# Side-chain substitutions in a minibinder against a Chryseobacterium adhesin-like protein

The target is a putative auto-transporter adhesin head GIN domain-containing protein from Chryseobacterium.

Target sequence, possibly a single domain: MNFTYNTLKLIVVIITFLPFQNYYSQMIKSELSLNDNVFNEINIKNFGKVFLSKGKANSFIIERNSDDDKYIDFKIVDGVVFLNSVHSTEESKKDNYNIYLTVKNENISINALNLGSFQTEDKADFKTIKLKIINCGHINLLVASQSLFLDLQNVFSLKIGGQTDALTLQKNNVILSNLRKLKVKNN

Starting binder: MPKLKPFEMTIPADSVAEVEDHLRNFFGAADVETSGPAVEPDGDVAAARVVRRAARLIARRKGYRPVRVRRDGNEYTITFAPRPRRR

Predicted complex (target, then binder):
């Protein structure tokens, strides 16, 4: 058994990553531990970009462009996920925490406050999608659902494409709106 | 090309820095520098003035200007109006 040879291979891999990691030190990805908890609702606030996708397993990945004093307040209580990006009162870098939400559920309900953007990463084929979003710069959705419910307040830009069988859309101060590429089967 | 309309936004925040961070995210203005204070402003009027100055720099990215800023407790209320377009 050549223990020293295997140790040298490990060291070479680490050295190769160190310069690369320094070059990308402004961007760190980390996965939140869901511990197989069941949830049916996500409450999220104070993030930069939020990306939603449907997948085979639940996976929440935080993306930071700094290692400063910001942190995530994360908990799951009675089937509700709470995610809040907490900012220090001291001067900080202009950091935006981004988050990738991959959800296996057929029905998803999200309440969001103070986002830079909310968008689907690809075509979101949830059975039902319910979004209540307050104070969001850009919303860009590509959907394939049976039901799409949107309750939006203070949104600069809204873009929806794809198809849904039923659409409920409540808008309060949506500056720019483009639903031209959305097909609604039921009325 | 779309006709911009005034709107009002209430931002819960514990500091001026949090308000500025959200405004940068909302208006897509991550590159805009503001001269944020190293120390949190003392009192509602001072905090509102700092936020108003930052909002003016940030919101112009999307053709807006702040016309009123008020802090009440941990909530900042900002009224935005379209910038005058010249003449």
């Amino acid at each position: 058994m050549n223990f020293t040879y295997n140790t040298l291979k490990l060291i070479v891999v680490i050295i190769t990553f160190l310069p690369f990691q320094n070059y990308y030190s402004q961007m760190i990805k980390s996965e939140l531990s869901l511990n197989d908890n069941v949830f049916n609702e996500i409450n999220i606030k104070n993030f930069g970009k939020v990306f939603l996708s449907k997948g085979k397993a639940n996976s929440f990945i935080i993306e930071r462009n700094s290692d400063d004093d910001k942190y995530i307040d994360f908990k799951i209580v009675d089937g509700v996920v709470f995610l809040n990006s907490v900012h220090s009162t001291e001067e900080s870098k202009k950091d935006n925490y981004n988050i990738y939400l991959t959800v296996k559920n057929e029905n998803i309900s999200i309440n969001a406050l103070n986002l830079g953007s909310f968008q689907t990463e690809d075509k979101a084929d949830f059975k039902t999608i319910k979004l209540k979003i307050i104070n969001c710069g850009h919303i860009n959705l590509l959907v394939a659902s049976q039901s799409l419910f949107l309750d939006l307040q203070n949104v600069f830009s809204l873009k929806i494409g794809g198809q849904t069988d039923a659409l409920t859309l409540q808008k309060n101060n949506v500056i720019l709106s483009n639903l031209r590429k959305l097909k609604v089967k039921n009325n | 090309m779309p006709k911009l309309k005034p709107f009002e936004m209430t931002i819960p925040a514990d500091s001026v820095a949090e308000v500025e961070d959200h405004l940068r995210n909302f208006f897509g203005a991550a590159d805009v520098e503001t001269s944020g204070p190293a120390v949190e402003p003392d009192g509602d009027v001072a905090a509102a003035r700092v936020v108003r100055r930052a909002a003016r720099l940030i919101a112009r990215r999307k053709g807006y200007r702040p016309v009123r800023v008020r802090r009440d407790g941990n909530e900042y209320t900002i009224t935005f109006a379209p910038r005058p377009r010249r003449r």

All structures and binding effects described here, however plausible, are computed rather than measured.

## 1. F26Q+A30L+Y64F

Binder F26, on helix 1, lies against target N135–G137 and N154–F156; A30 grazes target K94, and Y64 meets target F156. Predicted affinity falls far below that of the starting design, which remains the incumbent. The variant cannot be placed reliably. Losing the ring at 26 is a plausible cause, though not an isolated one.

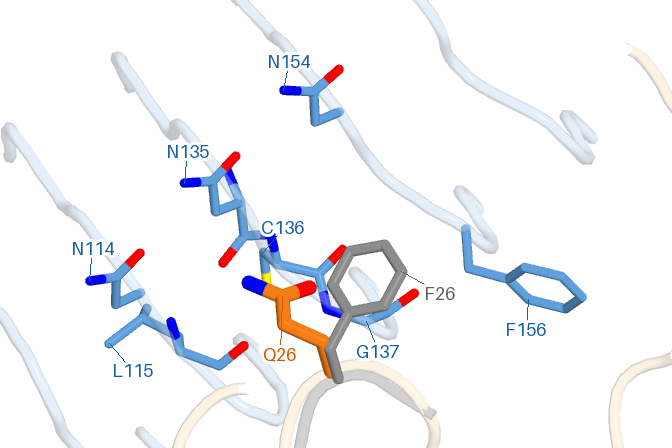
F26Q overlaid on the earlier pose near target N135 and F156, with the old side chain gray, the new orange and target residues blue. Dashes in these pictures mark polar contacts in a single prediction; the discussion ignores those that don't recur across predictions.

## 2. R24I+F26Y

On helix 1, R24 rests against target K94, while F26 spans the target's N135 and N154 loops. Against the incumbent, computed binding is equivalent, and neither substitution is kept. I24 only brushes K94, but Y26 retains most ring contacts and hydrogen-bonds to the target backbone at N154 and F156. The site appears to tolerate either ring.

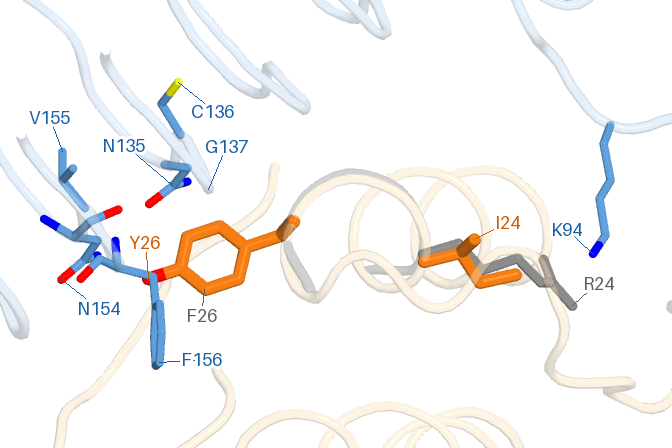
R24I+F26Y with target K94, N154 and F156.

## 3. R24Y+E75R

R24 contacts target K94, whereas E75, on strand 3, has no lasting target partner. The pair is a predicted upgrade and becomes the incumbent. Y24 stays against K94, A17 gains target H87 and E91, and D21 hydrogen-bonds to target S92. The ring may support the lysine's aliphatic stem, although R75 could contribute through charge without steady contact.

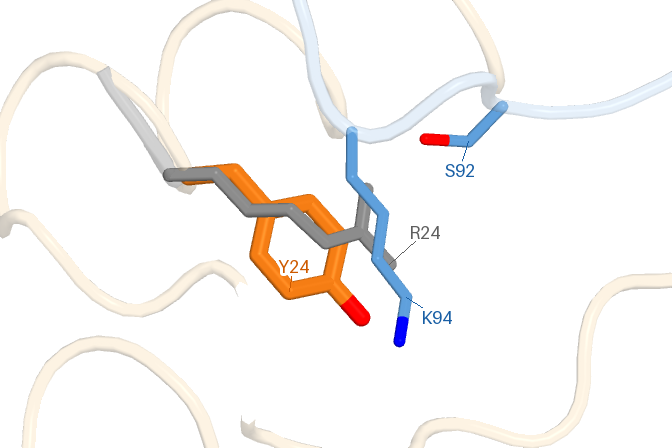
R24Y beside target S92 and K94.

## 4. L4I+F7T+H22L

L4 grazes target I175, F7 on strand 1 meets target N173, and H22 on helix 1 lies against target N114 and N135. Modelling suggests that these substitutions severely hinder recognition, and they are dropped. No dependable pose emerges. Leucine may suit the two amides poorly, and threonine offers less packing surface than phenylalanine.

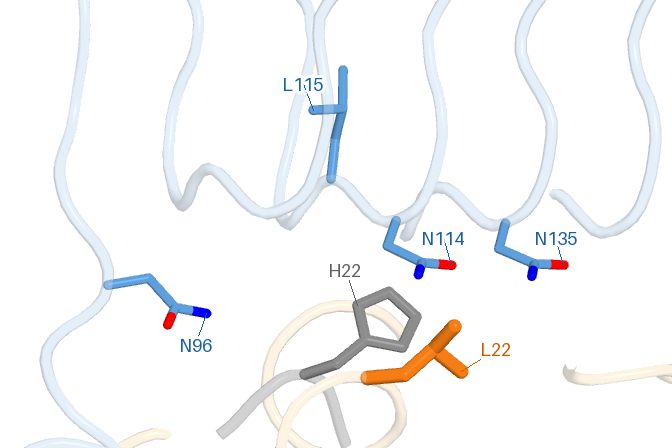
H22L near target N114 and N135.

## 5. K5A+M9S

K5 lightly touches target I175, and M9, on strand 1, contacts target N135. Predicted binding is at parity with the incumbent, which stays. A5 still brushes I175, and S9 skims target N135 and N154, while binder N25 and Y64 gain contacts. Methionine's bulk seems dispensable here.

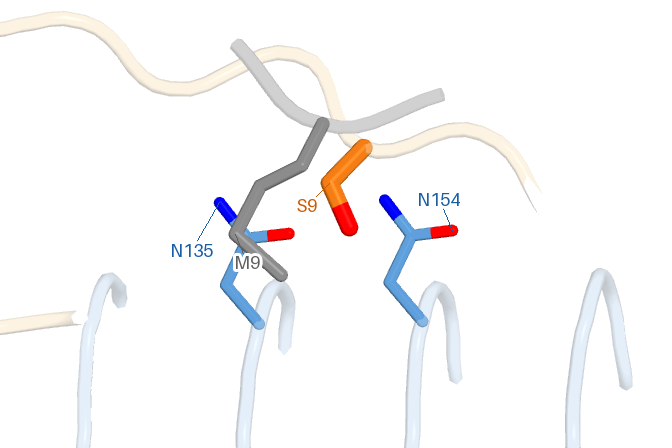
M9S beside target N135 and N154.

## 6. M9L+H22V+N25T

M9 meets target N135, H22 meets target N114 and N135, and N25 sits loosely among target residues including N96 and G116. This variant has lower predicted affinity and is set aside. L9 adds target N154 and T25 settles against N96, but V22 loses N135. Two β-branched residues may also destabilize helix 1.

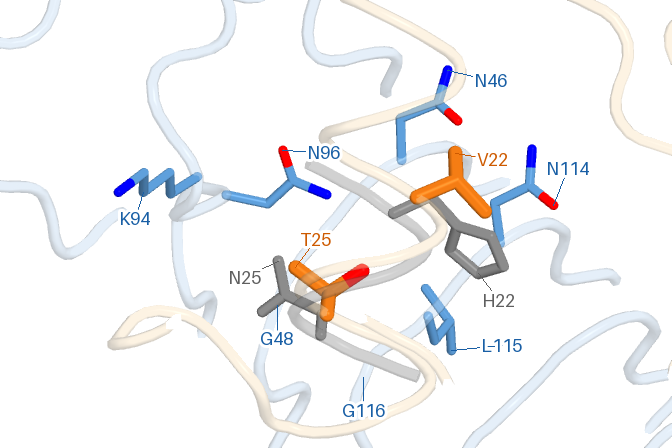
H22V+N25T with target N96, N114 and G116.

## 7. D21E+Y24F+Y64W

D21, on helix 1, forms a salt bridge with target K70 and hydrogen-bonds to target H87, S92 and the K93–K94 backbone. Y24 contacts K94, and Y64 grazes target F156 and I175. Computed binding is far worse, so the incumbent stands. F24 keeps K94 and W64 packs more closely; E21 retains the salt bridge but loses the hydrogen bonds. Glutamate may be too long for that network.

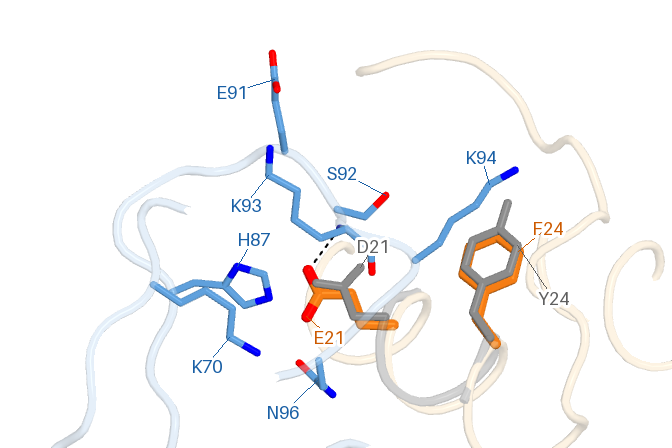
D21E+Y24F with target K70, H87, S92 and K94.

## 8. M9I+S15T+K62E

M9 contacts target N135; in the binder's loops, S15 brushes target T89 and K62 lies against target F156. The set amounts to a large predicted downgrade and is discarded. I9 and E62 keep their partners, while T15, F7 and A17 lose contacts. These modest changes do not explain so large a loss; the charge reversal may matter.

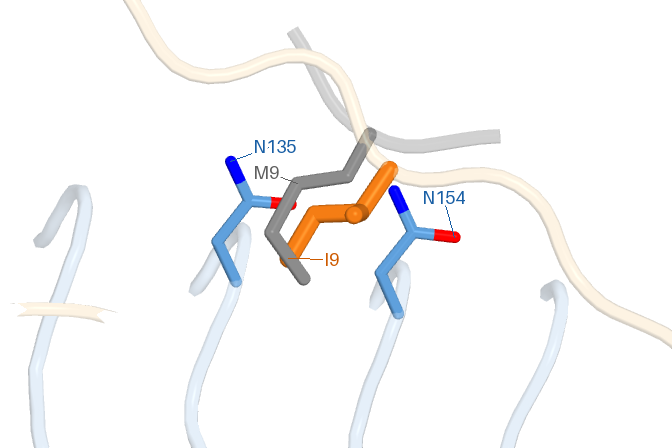
M9I near target N135 and N154.

## 9. E20S+D21Y+V32W

E20 grazes target S92, D21 holds its polar network, and the V32 backbone hydrogen-bonds to target K94. The model suggests poorer recognition, and the incumbent is retained. In a shifted pose, S20 loses contact, Y21 merely leans on target H87, and W32 on K94. As with glutamate, losing aspartate's hydrogen bonds may be costly.

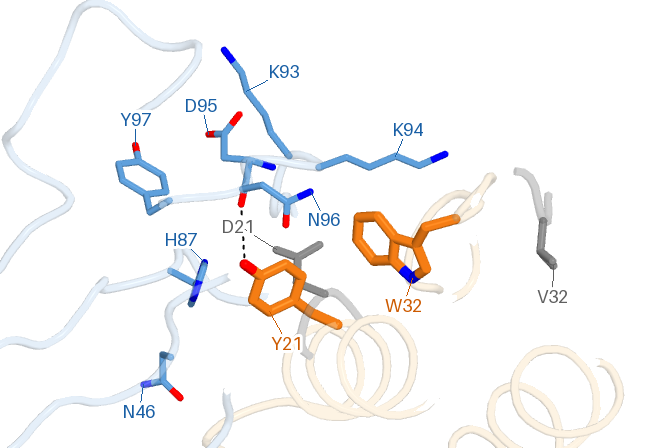
D21Y+V32W beside target H87 and K94.

## 10. T10V+H22Q

The T10 backbone, on strand 1, hydrogen-bonds to target N135, and H22 contacts target N114 and N135. The result is a gain in predicted binding, and both substitutions are carried forward. The pose shifts: V10 makes only light contact, Q22 hydrogen-bonds to N135, and D21 to target N96. A flexible amide plausibly complements this asparagine-rich surface.

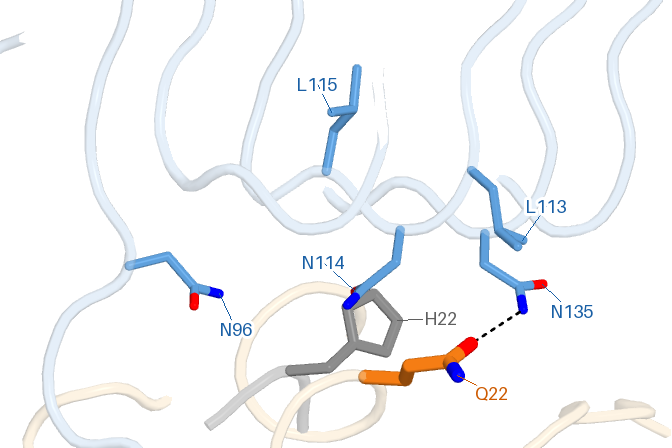
H22Q among target N96, N114 and N135.

## 11. V10T+Q22H+A48V

V10 skims target N135 and N154, Q22 hydrogen-bonds to N135, and A48, on helix 2, lacks stable target contact. Predicted affinity is lower, leaving the incumbent unchanged. H22 packs without that hydrogen bond, and D21 loses bonds to target N96 and N114. The reversal supports the V10 and Q22 pair, although A48V confounds the comparison.

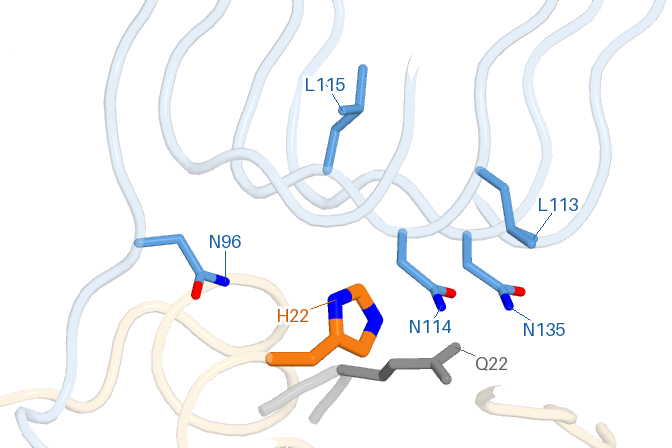
Q22H with target N114 and N135.

## 12. P12E+T34V+I58L

P12, on strand 1, brushes target L113 and N135; neither loop residue T34 nor I58 on helix 2 steadily touches the target. Computed binding is better, making this design the incumbent. Of the new residues, only V34 reaches the target, grazing K94. Elsewhere, backbone hydrogen bonds link V10 to target N154 and Q22 to N135, and D21 forms a salt bridge with K94. The benefit seems indirect and cannot be assigned to one substitution.

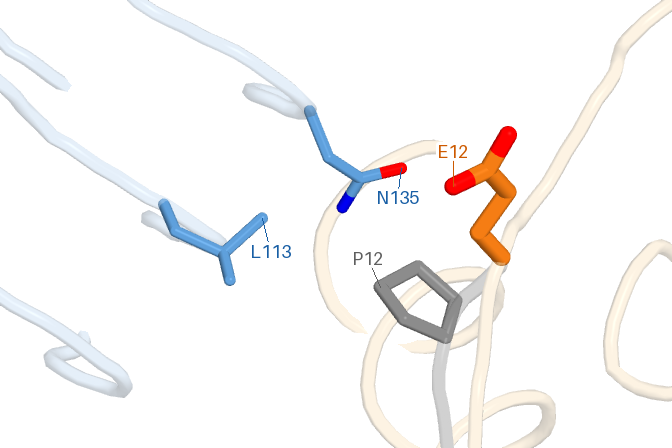
P12E near target L113 and N135.

## 13. E18K+K62M

E18, on helix 1, has no persistent target partner, while K62 rests on target F156. Together the substitutions are a large predicted downgrade and are not kept. K18 reaches target H87 and M62 retains F156, but the pose moves, breaking V10's bond to target N154 and D21's bridge to target K94. Altered charges may drive that displacement.

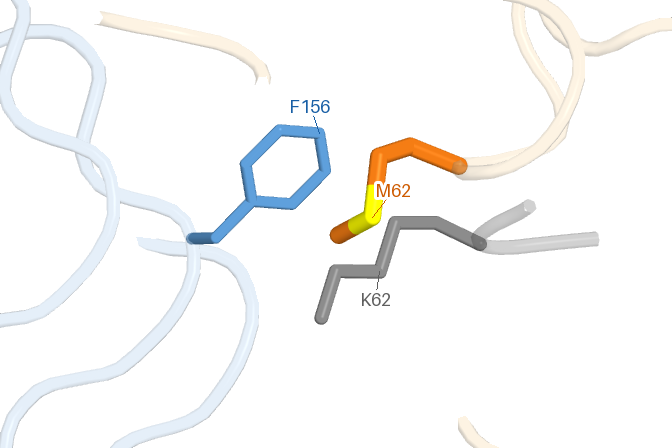
K62M beside target F156.

## 14. A30Y+P37H

Both positions lie in loops, where A30 makes no steady contact and P37 grazes target E90. Modelling suggests essentially unchanged recognition, and the incumbent stays. Y30 brushes target G116, while H37 lies against E90 and forms a backbone-to-backbone hydrogen bond with it. These extra contacts apparently bring little net benefit.

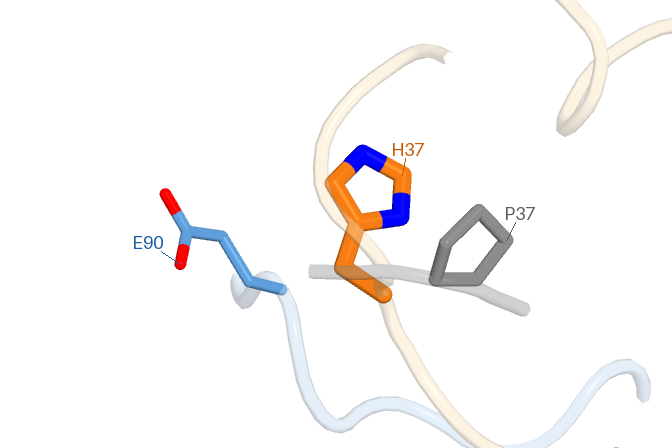
P37H near target E90, with the old binder overlaid on the new pose.

## 15. Q22T+Y24N+F26H

Q22 engages target N114 and N135, Y24 contacts target K94 and hydrogen-bonds to target D95, and F26 covers target N154–F156 and I175. Predicted binding shows a large loss, and the design is rejected. Its placement is uncertain, so new contacts cannot be read. Shrinking three interface side chains probably removes too much packing.

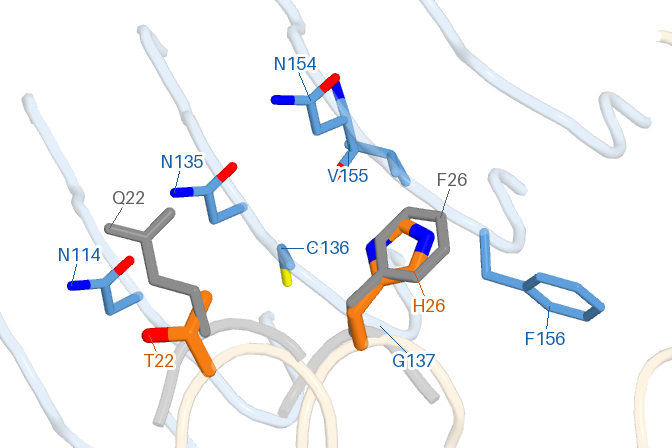
Q22T+F26H near target N114, N135 and F156.

## 16. F26V+P37R

F26 occupies the patch around target F156 and I175, and P37 lightly touches target E90. The variant's predicted affinity is far lower, and the incumbent holds. No trustworthy pose is found. Since position 37 has tolerated histidine, the small, β-branched valine is the likelier cause, though arginine is not cleared.

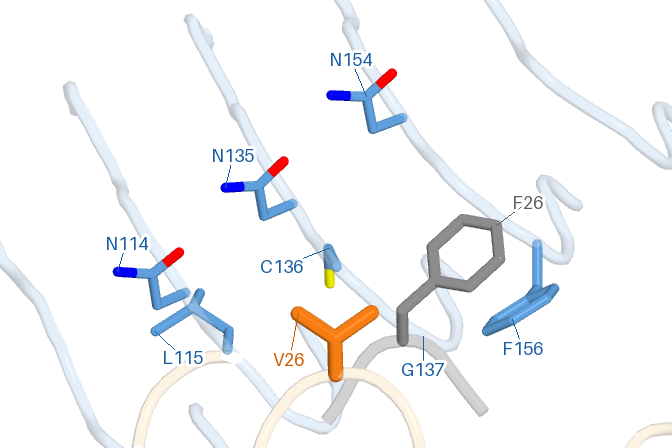
F26V near target N135, N154 and F156.

## 17. N25V+Y64I

N25 hydrogen-bonds to target N96, N114 and, backbone to backbone, G137, while lying along target N114–G116. Y64, on strand 2, contacts target F156. Against the incumbent, computed binding is far worse, and neither substitution is adopted. No reliable complex results. Valine cannot reproduce the amide's hydrogen bonds, and isoleucine removes an aromatic partner for F156; either could contribute.

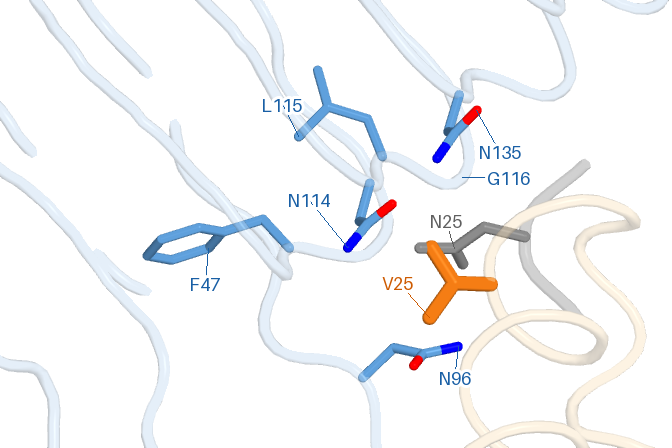
N25V among target N96, N114 and G116.

## The final design and what the predictions favor

Design 12 is the best overall, with predicted binding far better than the start and a confidently modelled interface. It carries T10V+P12E+H22Q+R24Y+T34V+I58L+E75R.

Final binder: MPKLKPFEMVIEADSVAEVEDQLYNFFGAADVEVSGPAVEPDGDVAAARVVRRAARLLARRKGYRPVRVRRDGNRYTITFAPRPRRR

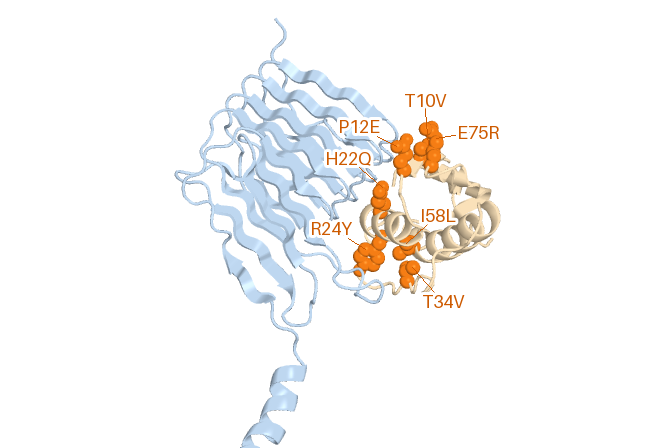
The final complex, with the target pale blue, the binder pale orange and side chains that differ from the start as orange spheres.

The predictions favor an interface carried by binder helix 1, although every design combines substitutions, so individual preferences remain inferences. Its polar positions are best served by a short acid at 21, pairing with target K94, and by amides at 22 and 25, facing target N96, N114 and N135. Its aromatic positions favor tyrosine at 24, against target K94 and D95, and phenylalanine at 26, against target N154–F156 and I175, with tyrosine apparently tolerated there too.

Around this helix, binder P2 and F7 meet target L176 and I175, the V10 backbone bonds to target N154, and binder F27, K62 and Y64 surround target F156. The predictions disfavor designs that enlarge D21, put aliphatic or β-branched residues at 22 or 25, replace F26 with something smaller, or remove the positive charge at 62. Added contacts alone do not reliably improve predicted binding, especially when existing hydrogen bonds are lost.